Researcher: What does the starting design, an 83-residue minibinder, do against the gamma-butyrobetaine hydroxylase-like N-terminal domain-containing protein?

Target: MIAADIAGGEVSPDLTSLLLRSASGAPAVVSAERLRLACMCAHCKRARFDGRFPAQFPGIGIVAVGDLGYGLNIAFSDGHNRGIYPTSYLSELAGS

Starting design: SRRARFERFVRETRDMHLMMANAVSPRIAKEMRRLFDKFGAKRGKAAKRVKREIARYLRSQPKLAQFLKRNIIEFLEMVIKMQ

The predicted pose of the binder on its target:
């Protein structure tokens, strides 16, 4: 349901979710924890390679979202700000 | 094996960056693919020289977000350290 062109994203008031809209206007929600677990930046990929990537991020929140045009940059409450999420990847994470 | 996991790490991370570059401009992605191939053929000091060449190219590309440019350079630095 999420269109390939997401015009930014809104963080829920409790910081735990990213609120997305498809081109059709259908809402989609992706939790902060799911996004943090899914980060594919070089640091997170290295942590997975090393066996150091956490299985969960309890209490994680989204503290900033930057619209890159082709995806989002997402900063998290644990200080991780390197996440880049292409639009198609956001669609996969939202289940559409 | 560690070698196979390392090769997968390098390939997957490179391909993600190329996919993002291609969404910005196929011309940029083509040049980055060439430069990543050049980097991958090198070790040590020679790889560091190609990394600097890549950094110079990225600085000349205003269409690429600074976050993406930073991620690319950090990736190359990690590959050099892990070799």
């Amino acid at each position: 349901m999420i269109a390939a062109d997401i015009a930014g994203g809104e963080v829920s008031p409790d910081l735990t979710s990213l609120l997305l809209r498809s081109a059709s206007g259908a809402p989609a929600v992706v939790s902060a924890e799911r996004l943090r677990l899914a980060c594919m930046c070089a640091h997170c990929k290295r942590a997975r390679f090393d066996g150091r990537f956490p299985a969960q991020f309890p209490g994680i929140g989204i503290v900033a979202v930057g619209d890159l045009g082709y995806g989002l940059n997402i900063a998290f409450s644990d200080g991780h700000n390197r996440g880049i999420y292409p639009t198609s990847y956001l669609s996969e994470l939202a289940g559409s | 094996s560690r070698r196979a996991r390392f090769e997968r790490f390098v390939r997957e991370t490179r391909d993600m960056h190329l996919m993002m570059a291609n969404a910005v401009s196929p011309r940029i992605a083509k040049e980055m693919r060439r430069l990543f191939d050049k980097f991958g053929a090198k070790r040590g000091k020679a790889a560091k020289r190609v990394k600097r060449e890549i950094a110079r190219y990225l600085r000349s590309q205003p269409k690429l977000a600074q976050f993406l440019k930073r991620n690319i350079i950090e990736f190359l630095e990690m590959v050099i350290k892990m070799q």

Modeller: It sits on two helices. Helix 1 runs past the target's F49, K45, M40, P86 and Y70, while helix 4 meets its I84, R82, H43 and A42. All structures and outcomes here are predictions, with no experimental support.

Researcher: What does F75H in helix 4 do?

Modeller: The candidate ranks about level with the start. Both rings only graze target A42, which may explain the tolerance. Binder E12 loses its salt bridge to target K45.

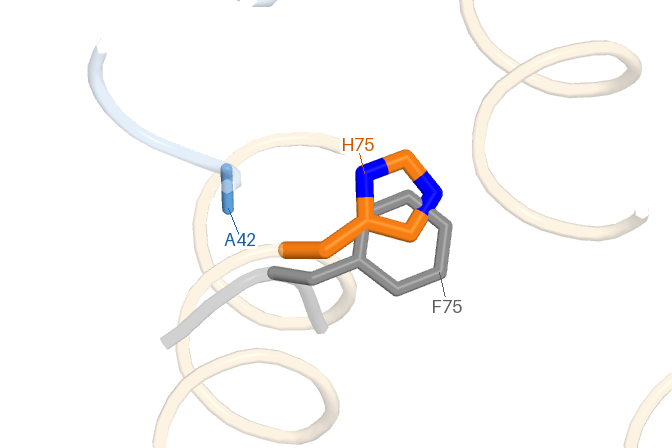
F75H beside target A42, with the old side chain gray, the new one orange and target residues blue. Only one of the repeated predictions is pictured each time, with dashes for its possible hydrogen bonds; a bond that most other predictions lack is treated as absent in the text.

Researcher: And T13E, in helix 1?

Modeller: It is a poorer predicted binder. Threonine rests against target K45, and although glutamate could in principle pair with lysine, the candidate cannot be placed reliably. The longer, charged side chain may not fit.

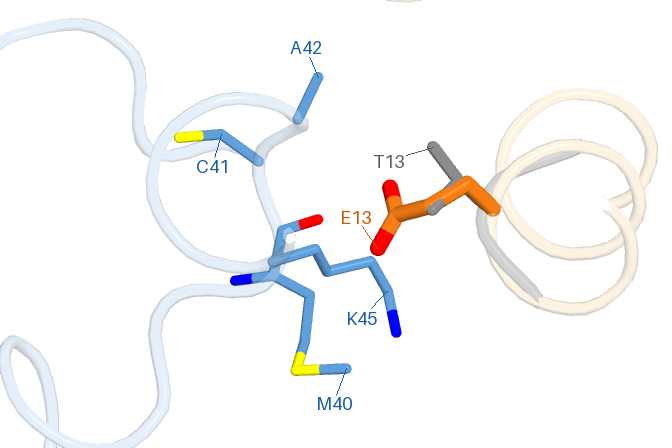
T13E laid onto the earlier design's pose, with target M40, C41, A42 and K45.

Researcher: What about F67L with R70Y, both in helix 4?

Modeller: The ranking hardly moves. Leucine keeps phenylalanine's contacts with target N73 and I84 and adds R82. Tyrosine removes a positive charge near that arginine but finds no stable partner.

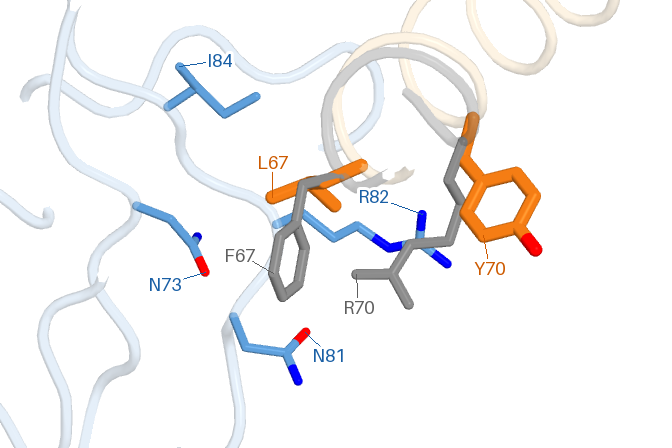
F67L and R70Y with target N73, N81, R82 and I84.

Researcher: Suppose helix 4 swaps two charges, with R70E and E74R?

Modeller: That is inferior by the score. Binder E74 normally hydrogen-bonds to target H43 and forms a salt bridge with R82. Arginine there could repel R82, but the candidate's placement is uncertain and the two mutations are not separated.

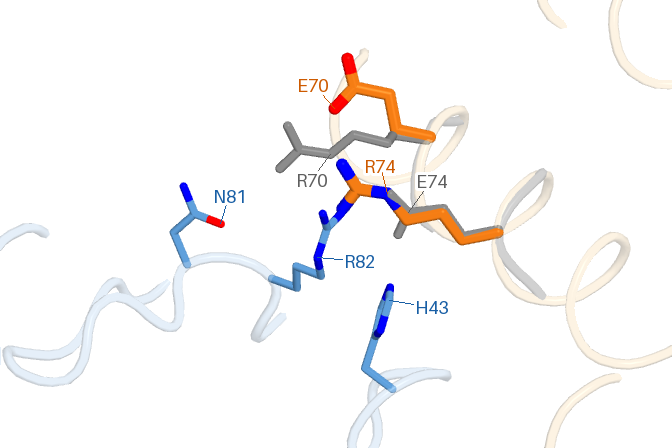
R70E and E74R laid onto the earlier design's pose, with target H43, N81 and R82.

Researcher: And E74Q alone?

Modeller: It ranks worse, with no dependable binding arrangement. Glutamine has about glutamate's size and can still hydrogen-bond, so the negative charge facing target R82 probably matters.

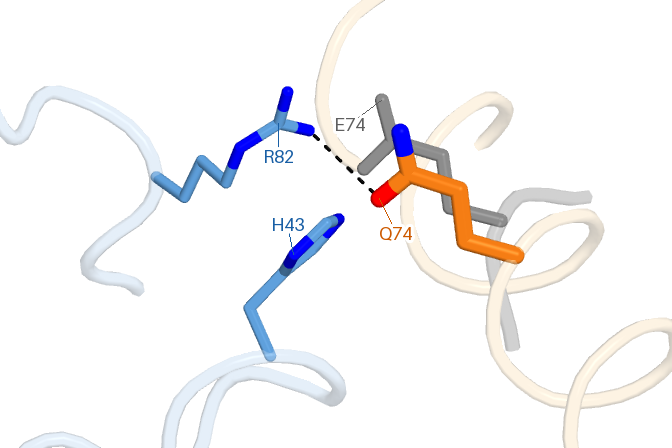
E74Q with target H43 and R82.

Researcher: How does M16E in helix 1 fare?

Modeller: It is comparable by the score. Glutamate lies against target M40, as methionine does, and gains a salt bridge to target K45 while binder E12 loses its own. One ion pair seems to replace another.

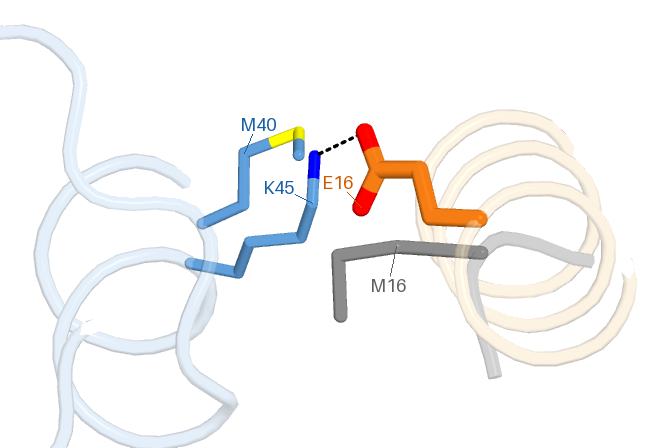
M16E with target M40 and K45.

Researcher: What about M78Y in helix 4?

Modeller: This candidate is a poorer predicted binder, so the start remains the best design so far. Flexible methionine fits against target A42 and H43. With tyrosine no trustworthy pose emerges, perhaps because the rigid ring lacks room.

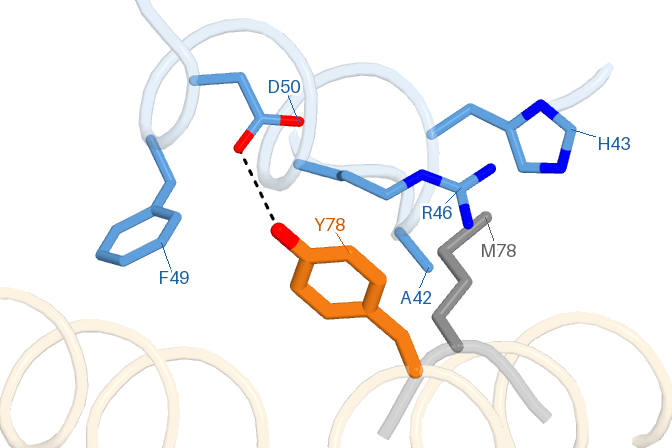
M78Y with target A42, H43, R46, F49 and D50.

Researcher: And F67P?

Modeller: It ranks far better and becomes the best design so far. Proline keeps the contact with target N73 and gives up I84. Binder R70 gains a hydrogen bond to the backbone of target N81, while binder E12 loses its salt bridge. Proline restricts the backbone and often suits a helix's first turn, so it may help position helix 4.

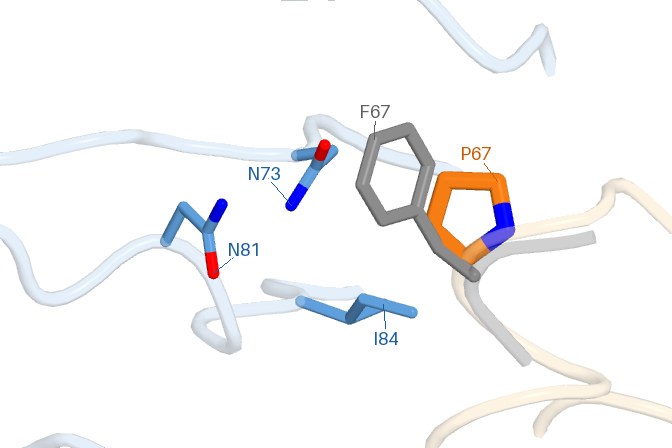
F67P with target N73, N81 and I84.

Researcher: With P67 carried forward, what do V24I in helix 1 and E74D do?

Modeller: Together they leave the ranking about the same. Position 24 trades its contact with target Y70 for a faint one with L68. The shorter aspartate still engages target H43 and R82. Binder N71 gains contacts with target C41 and the A42 backbone, but binder R70 loses its hydrogen bond. Neither mutation is kept.

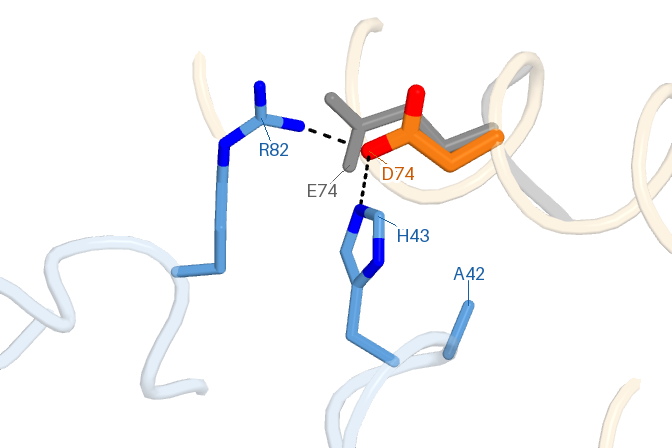
E74D with target A42, H43 and R82.

Researcher: How about R70W?

Modeller: It is a similar predicted binder and is not retained. Tryptophan leans on target R82 without arginine's like charge, but lacks the hydrogen bond to target N81. Those effects may cancel.

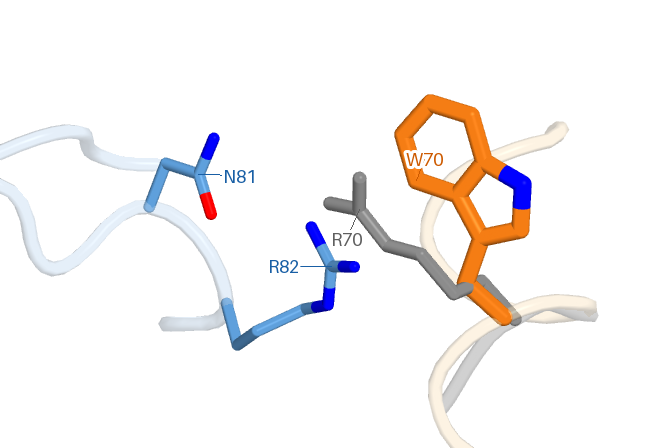
R70W with target N81 and R82.

Researcher: What happens with E12Q in helix 1 plus M78Y?

Modeller: The candidate is far inferior by the score and has no reliable placement. In the best design so far, E12 merely brushes target K45, whereas M78 nestles against target A42, H43 and R46. Tyrosine is suspect given its earlier result alone, though E12Q may contribute.

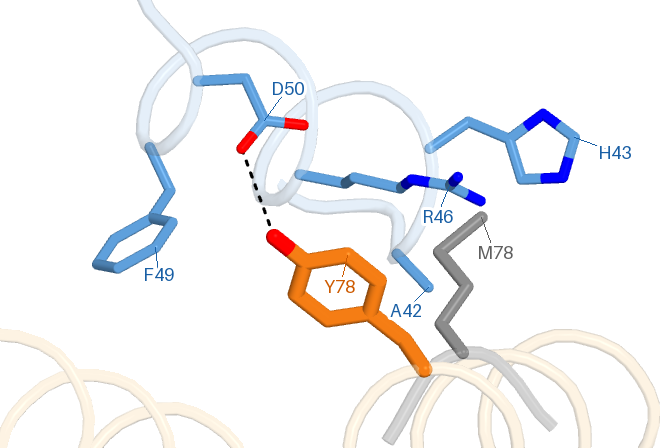
M78Y with target A42, H43, R46, F49 and D50.

Researcher: And F6W in helix 1 with A65Y, in the loop before helix 4?

Modeller: That pair ranks far worse. Either ring at position 6 meets target F49, but binder M82 loses its contact there. A65 only skims target L68 and Y70, while tyrosine presses on L68 and N73. Added bulk at either site could shift the binder.

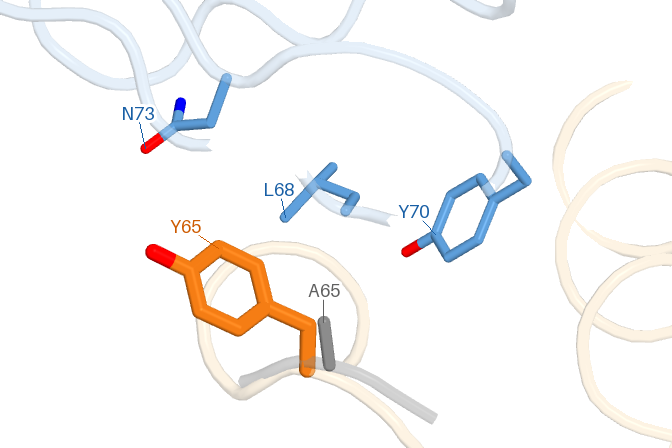
A65Y with target L68, Y70 and N73.

Researcher: What about A65L with P67W?

Modeller: It is a far poorer predicted binder. Both new side chains reach target L68, and position 67 exchanges target N73 for I84. Binder R70 and N71 lose their hydrogen bonds to the backbone of target N81 and R82. Larger side chains, or the loss of proline, may unseat helix 4.

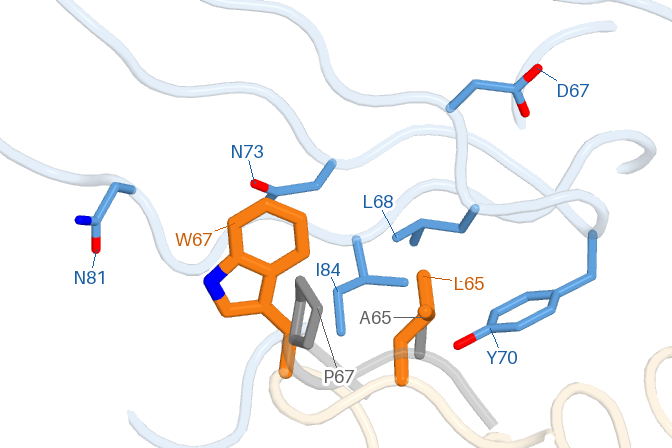
A65L and P67W with target D67, L68, Y70, N73, N81 and I84.

Researcher: And R70E by itself?

Modeller: It ranks about even, so R70 stays. Glutamate forms a salt bridge with target R82 but gives up the hydrogen bond to N81. This tolerance suggests that E74R hurts the earlier charge swap, although that candidate lacks P67.

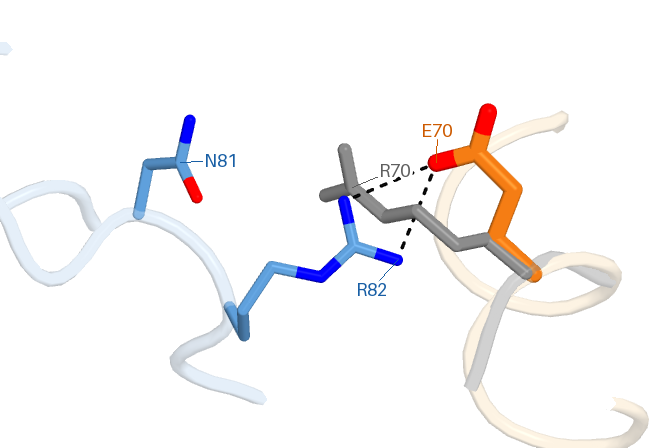
R70E with target N81 and R82.

Researcher: What does F9M in helix 1 do alongside E74D?

Modeller: The pair is far superior by the score, and both are carried forward. Methionine keeps phenylalanine's contact with target K45 and also reaches F49, while aspartate preserves the links to target H43 and R82. Elsewhere some contacts disappear, including binder R70's hydrogen bond, and binder K81 nears the like-charged target R46. Methionine's flexibility may improve the fit, but neither mutation appears alone, so the credit belongs to the pair.

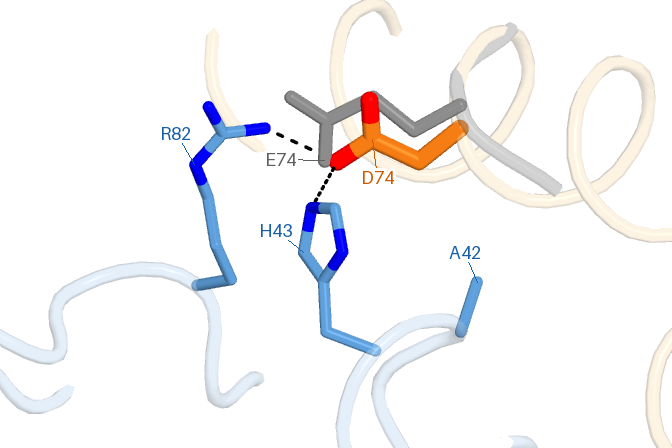
E74D with target A42, H43 and R82.

Researcher: And A65D in the loop?

Modeller: It is a better predicted binder and is kept. Alanine scarcely reaches target L68, whereas aspartate lies against L68 and Y70 and hydrogen-bonds to that tyrosine. Binder P67 also gains contact with target L68. A short polar side chain plausibly anchors the loop.

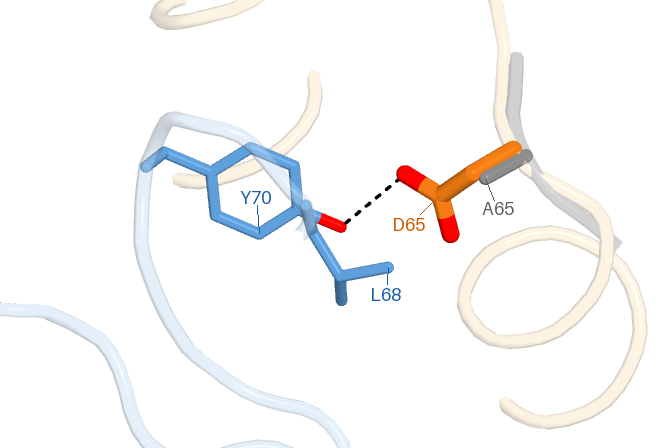
A65D with target L68 and Y70.

Researcher: Which design is best overall?

Modeller: The one carrying F9M, A65D, F67P and E74D. It ranks far better than the start, and its interface is predicted with confidence.

Final design: SRRARFERMVRETRDMHLMMANAVSPRIAKEMRRLFDKFGAKRGKAAKRVKREIARYLRSQPKLDQPLKRNIIDFLEMVIKMQ

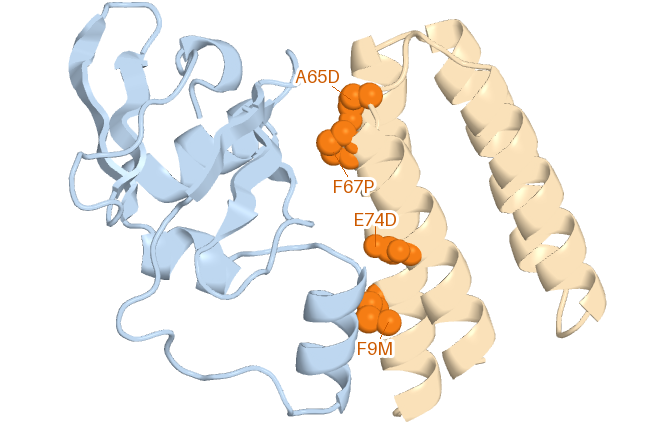
The whole final complex, with the target pale blue, the binder pale orange and side chains that differ from the start as orange spheres.

Researcher: So what does this target want from a binder?

Modeller: The predictions favor broad packing with a few polar anchors. Binder R2, R5, F6, M9 and M82 gather around target F49, and the small T13 meets target K45. Hydrophobic binder M20, A23 and V24 cover target Y70, and flexible M78 fits against target A42 and R46.

They also favor aspartate at binder position 65 to hydrogen-bond with target Y70, proline at 67, and an acid at 74 facing target H43 and R82, with binder N71 holding the R82 backbone. Binder positions 16, 70 and 75 tolerate the alternatives seen singly.

The predictions argue against glutamate at 13, tyrosine at 78 and removing the negative charge at 74, as well as the bulky pairs F6W with A65Y and A65L with P67W.